Nanobody design against U44-Liphistoxin-Lsp1a_1

A tyrosine, set in a loop just after a glycine and an aspartate, offers both an aromatic face and a hydroxyl group at this site on U44-Liphistoxin-Lsp1a_1, from the spider Liphistius. All structures and outcomes here were computed by a prediction model, and none was measured in a laboratory.

The target sequence, possibly one domain of the protein, was: MKTLFLFLCVLLMIRQHSGAKFCTTSKDCSSQECCVQPDRAADYRQCEELGKPGDYCVLNNTPNKDGVYSGTCPCEQATICRHPCKYCFLPNCEVKENV

The starting nanobody, 124 residues long, was: QVQLQESGGGLVQAGGSLRLSCAASGRTSSIYVMGWFRQAPGKEREFVAAIIWSGGRTYDADSVKGRFAISRDNAKNTVYLQMNSLKPEDTAVYYCAAAESTKRTMREDGFDYWGQGTQVTVSS

Modelled complex:
């Protein structure tokens, strides 16, 4: 039976990454996601969720000309990446209320 | 789950250098950030440096900026702390720590896994 072999070939061609949807630009992702290149050596890009309150973020995280982010997504709408923060060692997304 | 093992501690003269290593084993694919903390006798444990696994960004405490550098192995299961221009006040037990995913609590209690610690002693 060659069904398992064909399935394995498809998996090899897809380049398995942690449950991510491949993307070329952020337009390929849902409105609550962005397209991320995990590191500079990676030849792939994947959709990841926008940063939620308390999640790690990159200060001044700007996308390239194709709307692709390096390493991690920006914070979701209504939050902002902040550092320093009172009880954190790393930048994180905070709600934009009465700061 | 994830095991962390520090090595490279020891006795060094002021102005000297050491390189600490932290090897991660177990379910390492879930690690989002690894870093170093230190605790001197009678003092609270303090943040030293961290590296974000995705993209490799680093963050250093002001007290070690310009002297210490965190980096990672290309195999991505080991981090290093290069400590240069060591001072007696750098004397402490150095702990490796790791956190899974982008959890909210990027404070000390937000780190899920901790090593046993390695002693660094800087003599004057």
């Amino acid at each position: 039976m060659k069904t398992l072999f064909l399935f394995l070939c498809v998996l090899l061609m897809i380049r398995q990454h942690s449950g991510a949807k491949f993307c070329t630009t952020s337009k390929d992702c849902s409105s609550q996601e962005c397209c991320v290149q995990p590191d500079r050596a990676a030849d792939y890009r994947q959709c990841e969720e926008l940063g939620k309150p308390g999640d790690y973020c990159v200060l001044n995280n700007t996308p390239n000309k194709d709307g692709v982010y390096s390493g991690t997504c920006p914070c979701e709408q209504a939050t902002i990446c902040r550092h320093p923060c009172k009880y954190c060692f790393l930048p994180n997304c905070e709600v934009k209320e009465n700061v | 789950q994830v095991q962390l093992q520090e090595s490279g501690g020891g006795l060094v003269q002021a102005g000297g250098s050491l390189r600490l290593s932290c090897a991660a084993s177990g379910r390492t694919s879930s690690i989002y950030v690894m870093g170093w903390f230190r605790q001197a006798p009678g003092k609270e444990r303090e943040f030293v440096a961290a590296i974000i696994w995705s993209g490799g960004r680093t963050y250093d405490a002001d007290s070690v900026k310009g002297r210490f550098a965190i980096s990672r192995d290309n195999a991505k299961n080991t981090v290093y702390l290069q400590m240069n221009s060591l001072k007696p006040e750098d004397t402490a037990v150095y702990y490796c720590a790791a956190a899974e995913s982008t959890k909210r609590t990027m404070r000390e209690d937000g780190f899920d896994y901790w090593g046993q610690g390695t002693q660094v002693t800087v003599s004057s």

Numbering runs sequentially along each chain, without an antibody scheme. Mutations always refer to the binder, and each round was built on and compared with the current lead, initially the starting design.

Round 1 combined R104V and R107K in CDR3. Neither arginine had assignable contacts, because the starting design could not be placed reliably on the target. The pair gave a predicted loss and was dropped. Placement stayed uncertain, leaving no structural explanation.

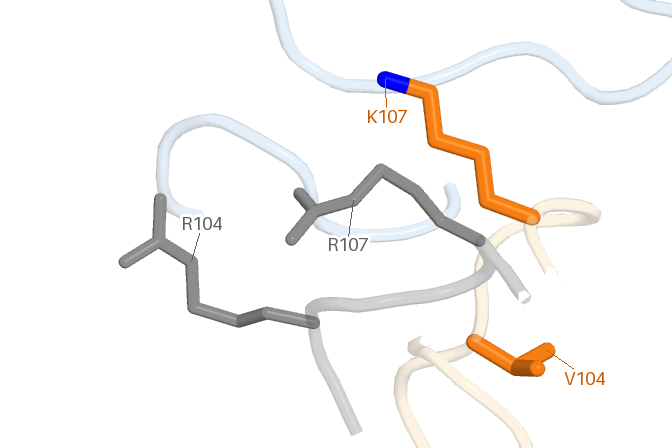
R104V and R107K, with old side chains in gray, new ones in orange and no target residue (blue in these close-ups) near enough to be drawn. The close-ups each come from a single predicted structure, whose polar contacts are dashed; some don't hold up in repeat predictions, and the text doesn't count them.

Round 2 tried Y59D in CDR2, where the tyrosine likewise had no known partners. This was a predicted loss. Trading an aromatic ring for a short acid still produced no dependable binding mode.

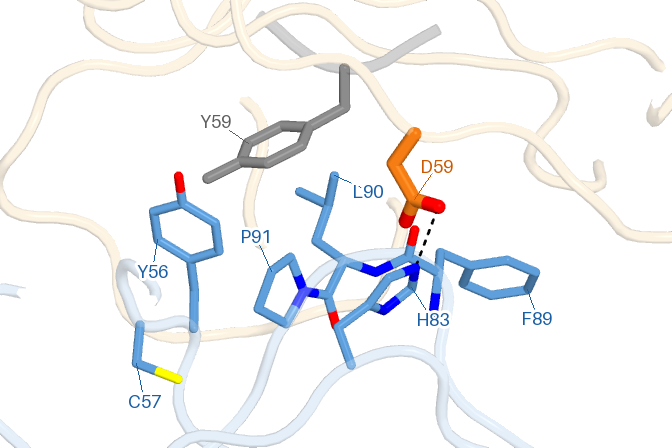
Y59D with target Y56, H83, F89, L90 and P91.

In round 3, W53H replaced a CDR2 tryptophan whose contacts were also unknown. A predicted gain made this the current lead. The complex could now be modelled with confidence, although H53 held no consistent contact. The smaller ring may have eased docking, but the contacts did not establish why.

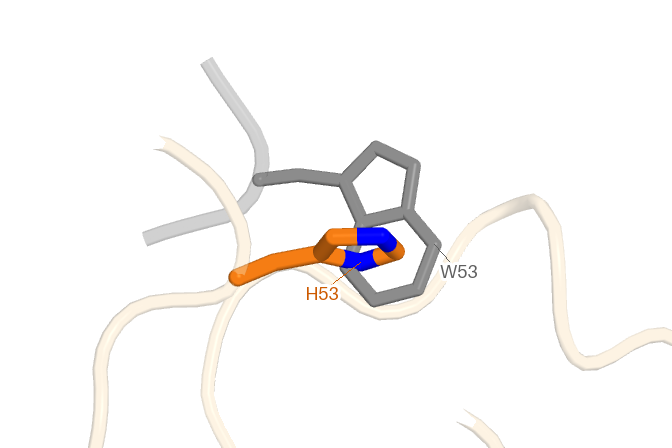
W53H, with no target residue close enough to be drawn.

Round 4 introduced A99L in CDR3, at an alanine with no stable target contact. It brought a predicted gain and was kept. The leucine only grazed target Y56, but the nanobody shifted. Binder R27 formed a salt bridge with target D39, S29 hydrogen-bonded to the same aspartate, and the T28 backbone bonded to target R40. Binder Y59 left target Y56, and R57 left target V58. The benefit probably came from this new seating of CDR1 more than from leucine's own packing.

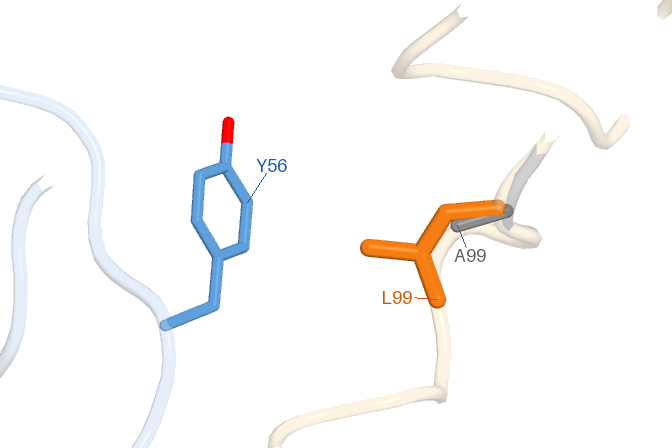
A99L with target Y56.

Round 5 paired S30T in CDR1 with S101I in CDR3. S30 had brushed target P38 and D39, while S101 packed against target P38 and G71 and hydrogen-bonded to the P38 backbone. The result was a large predicted loss, with no reliable placement. Isoleucine cannot supply serine's hydroxyl, and both replacements add branching near the backbone, but their effects could not be separated.

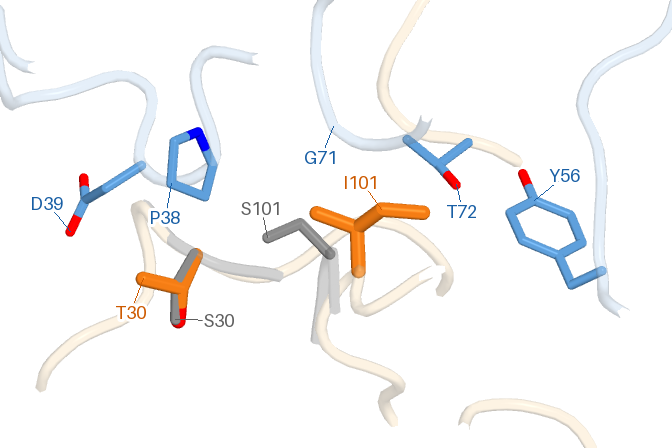
S30T and S101I with target P38, D39, Y56, G71 and T72.

Round 6 tested Y59L, at a tyrosine now resting against target L59, H83, L90 and P91. A large predicted loss followed, and the model no longer settled on a pose. Since aspartate had also fared poorly here, this largely nonpolar patch may need a broad ring, which leucine's hydrophobicity alone could not replace.

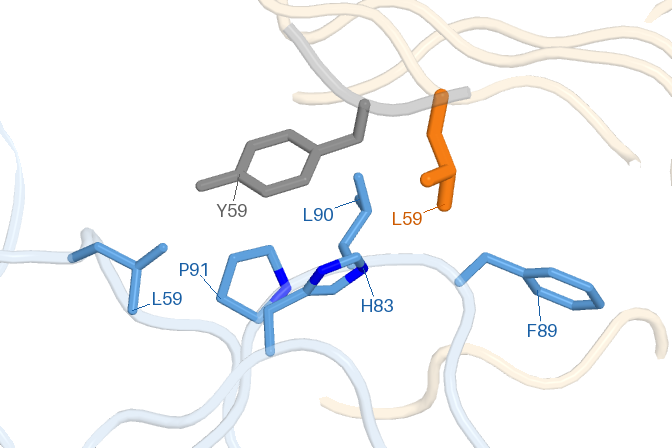
Y59L with target L59, H83, F89, L90 and P91.

Round 7 made S30Q, changing the serine that lightly touched target P38 and D39. The outcome was a predicted loss. Glutamine found no lasting partner, and the binder moved. Its V33 gained packing on target L90, but R27, T28 and S29 lost bonds to target D39 and R40, which likely mattered more.

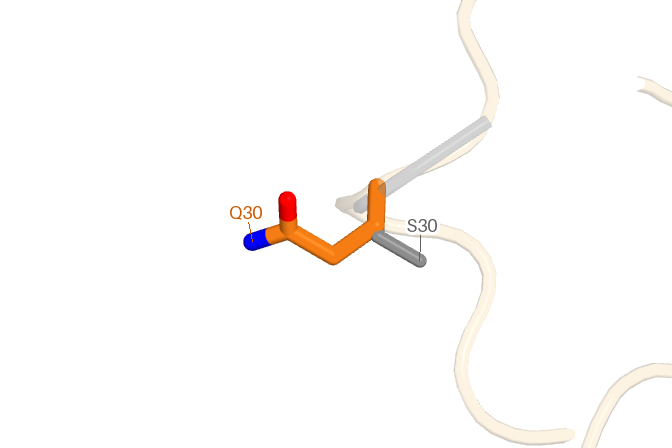
S30Q, with no target residue close enough to be drawn.

Round 8 examined R104Y. The arginine had packed and formed a salt bridge with target D55, and hydrogen-bonded to the backbone of target E49. The mutation caused a large predicted loss and left the docking uncertain. A neutral ring was presumably a poor substitute for a flexible positive side chain at this acidic patch.

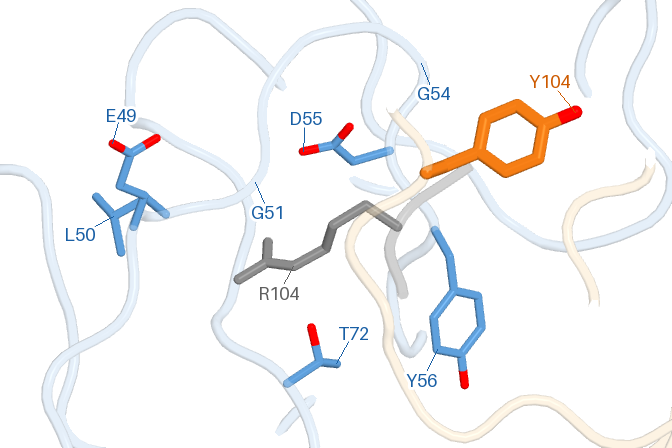
R104Y with target E49, L50, G51, G54, D55 and Y56.

Round 9 combined I52W, at a CDR2 isoleucine lying against target Y56, with R104Y, at the arginine paired with target D55. This too was a large predicted loss without a dependable pose. Tryptophan did not rescue R104Y, and its own effect remained unknown.

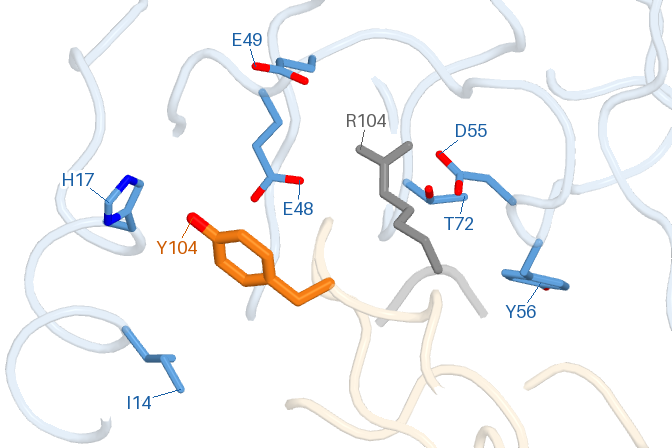
R104Y with target residues including E48, E49, D55, Y56 and T72.

Round 10 turned to S29W. The serine had hydrogen-bonded to target D39, made a backbone-to-backbone bond with R40 and packed on A41. The variant showed a predicted loss. Tryptophan held no steady contact, and the binder shifted, restoring the earlier contacts of R57 and Y59 while R27, T28 and I31 lost their bonds to target D39 and R40. The ring was probably too bulky for this close approach.

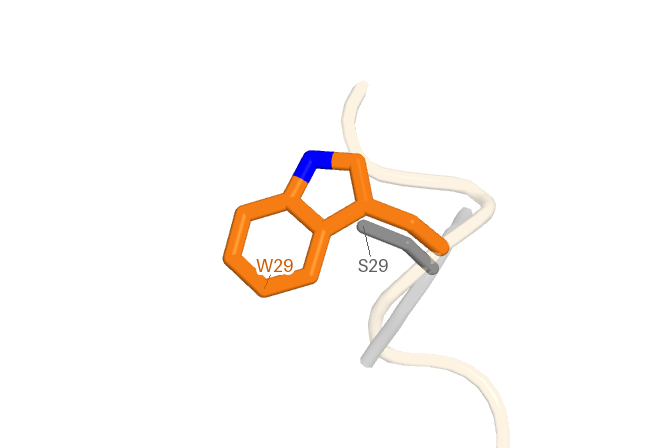
S29W, with no target residue close enough to be drawn.

Round 11 tried S30N, again at the serine skimming target P38 and D39. It ended in a predicted loss. Asparagine made no consistent contact, and the pose moved, with binder R57 and Y59 packing on target V58 and Y56. As with glutamine, the broken CDR1 bonds to target D39 and R40 were the likely cost.

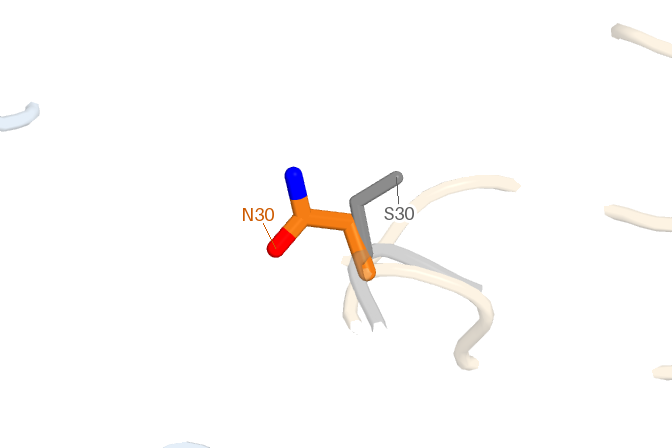
S30N, with no target residue close enough to be drawn.

Round 12 changed two CDR1 residues through S30R and Y32D. S30 had only slight contact with target P38 and D39, whereas Y32 packed on target R40, S70 and G71 and hydrogen-bonded to S70. Together they produced a predicted gain and became part of the current lead. R30 packed on target D39 and hydrogen-bonded to Y44, D32 bonded to target Y56, and binder M106 picked up target F89. Arginine's reach and charge plausibly suited the area around D39, though this round could not apportion credit.

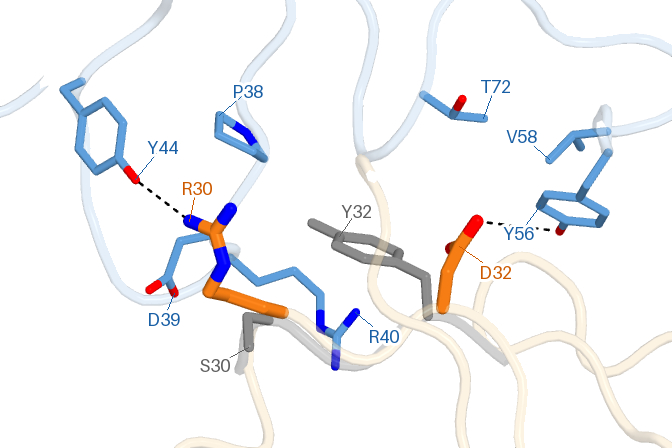
S30R and Y32D with target P38, D39, R40, Y44 and Y56.

Round 13 applied R30N to the arginine touching target D39 and Y44. The predicted loss was large, and confident docking disappeared. This supported a real role for arginine, since the shorter, neutral amide probably could not span the same partners.

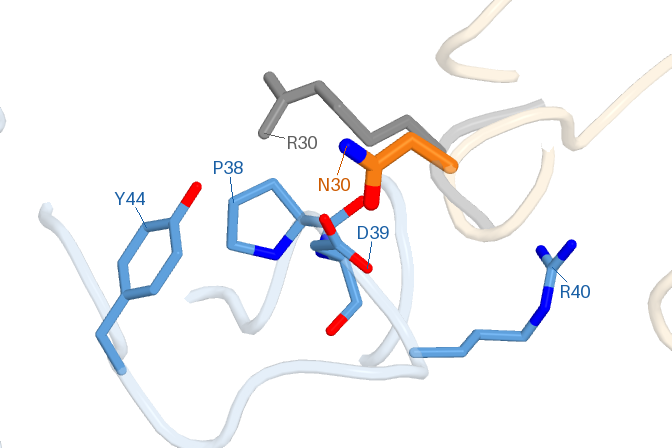
R30N with target P38, D39, R40 and Y44.

Round 14 used D32L to replace the aspartate hydrogen-bonded to target Y56. It earned a predicted gain and was carried forward. Leucine packed against target Y56, G71 and T72. Binder S101 gained packing on target P38, while R104 and M106 lost theirs on target D55 and F89. A medium-sized nonpolar side chain seemed to serve better here than a charge that must shed water to make its bond.

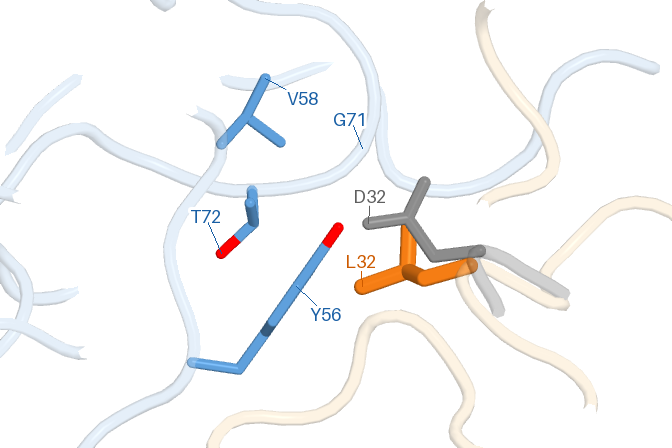
D32L with target Y56, V58, G71 and T72.

Round 15 joined S101N and T102A in CDR3. S101 had bonded to the backbone of target P38 and packed on P38 and G71, while T102 had no regular partner. The combination was a predicted gain, and both mutations entered the current lead. N101 made no stable contact, but A102 packed on target Y56 and formed a backbone-to-backbone bond with it. Binder K103 gained packing and a salt bridge with target D55, plus a bond to the L50 backbone, while M106 left Y56. The loop apparently settled into a better fit, though neither mutation was tested alone.

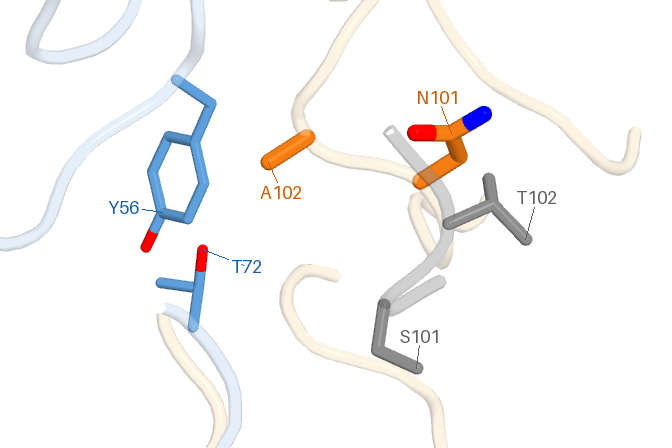
S101N and T102A with target Y56 and T72.

Round 16 tested T28E, at a threonine whose backbone hydrogen-bonded to target R40. A large predicted loss resulted. Glutamate found no steady partner, even in R40. Binder R30 gained a salt bridge with target E48 and a bond to the G71 backbone, but S29 lost its hold on target D39, R40 and A41. Repulsion from D39 may have displaced the loop.

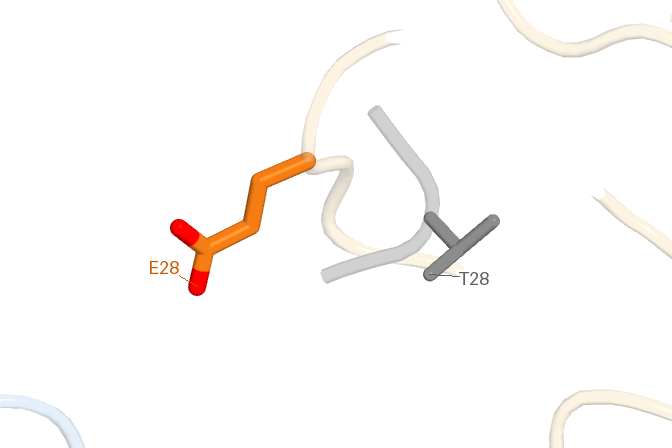
T28E, with no target residue close enough to be drawn.

In round 17, S29F replaced the serine that bonded to target D39, gripped R40 through its backbone and packed on A41. The predicted loss was large. Phenylalanine merely brushed target P38, D39 and Y44. As with tryptophan, added bulk and the missing hydroxyl probably prevented the close backbone pairing.

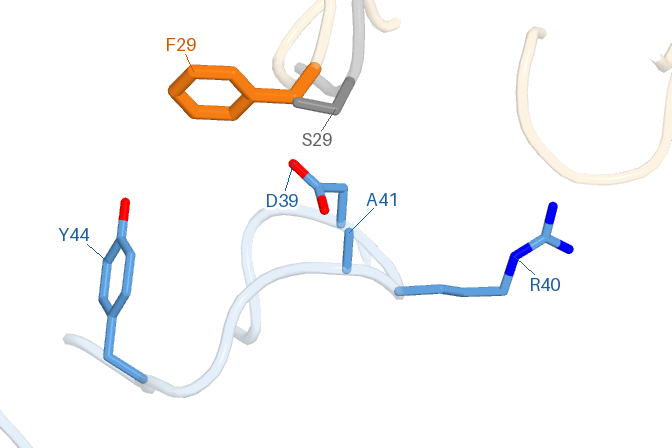
S29F with target D39, R40, A41 and Y44.

Round 18 made I31Q, at an isoleucine whose backbone bonded to target R40. This gave a large predicted loss. Glutamine kept no consistent contact, and binder T28 and S29 lost bonds to target R40 and D39, while R30 again turned to target E48 and G71. Isoleucine may have helped shape CDR1, so that its side chain mattered even though the contact ran through its backbone.

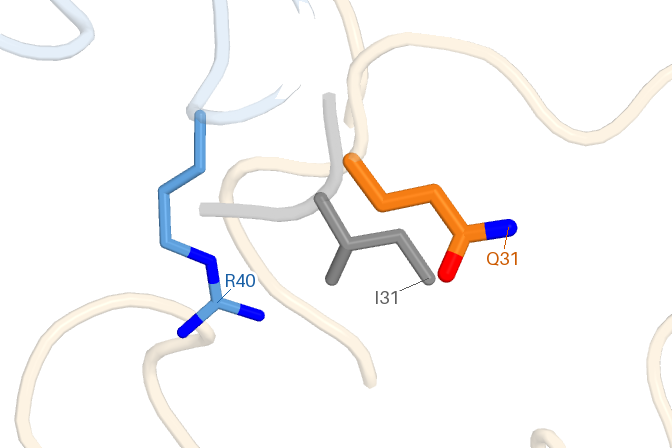
I31Q with target R40.

The best design was the current lead from round 15, carrying S30R, Y32L, W53H, A99L, S101N and T102A. It represented a large predicted gain over the start and had a confidently modelled interface.

Its sequence was: QVQLQESGGGLVQAGGSLRLSCAASGRTSRILVMGWFRQAPGKEREFVAAIIHSGGRTYDADSVKGRFAISRDNAKNTVYLQMNSLKPEDTAVYYCAALENAKRTMREDGFDYWGQGTQVTVSS

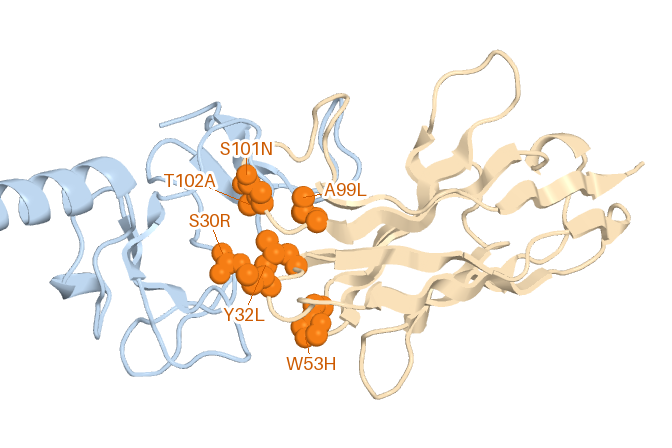
The whole final complex, with the target in pale blue, the binder in pale orange and side chains that differ from the start as orange spheres.

The predictions favored a binder that surrounded target Y56 with small or medium, mostly nonpolar side chains. Binder L32, V33, I52, L99, A102 and T105 all packed on it, and A102 and T105 also bonded to its backbone. Beside it, target D55 paired with a positive CDR3 residue, first R104 and finally K103.

The second anchor was target P38 to A41, with Y44 nearby. Here the predictions favored backbone bonds from binder T28, S29 and I31 to R40, a small hydroxyl-bearing residue at 29 and a long positive one at 30. Binder H53 also ended up packing on and bonding to R40. A third patch took aromatic rings, with binder Y59 on target H83, L90 and P91, and binder F37, F47 and F111 on target F89, although those phenylalanines were never varied.

The predictions disfavored glutamate at binder position 28, large rings at 29, neutral amides at 30, glutamine at 31, loss of the ring at 59 and tyrosine in place of R104. Above all, they favored keeping CDR1 seated on target D39 and R40, since contacts gained elsewhere never made up for losing that hold.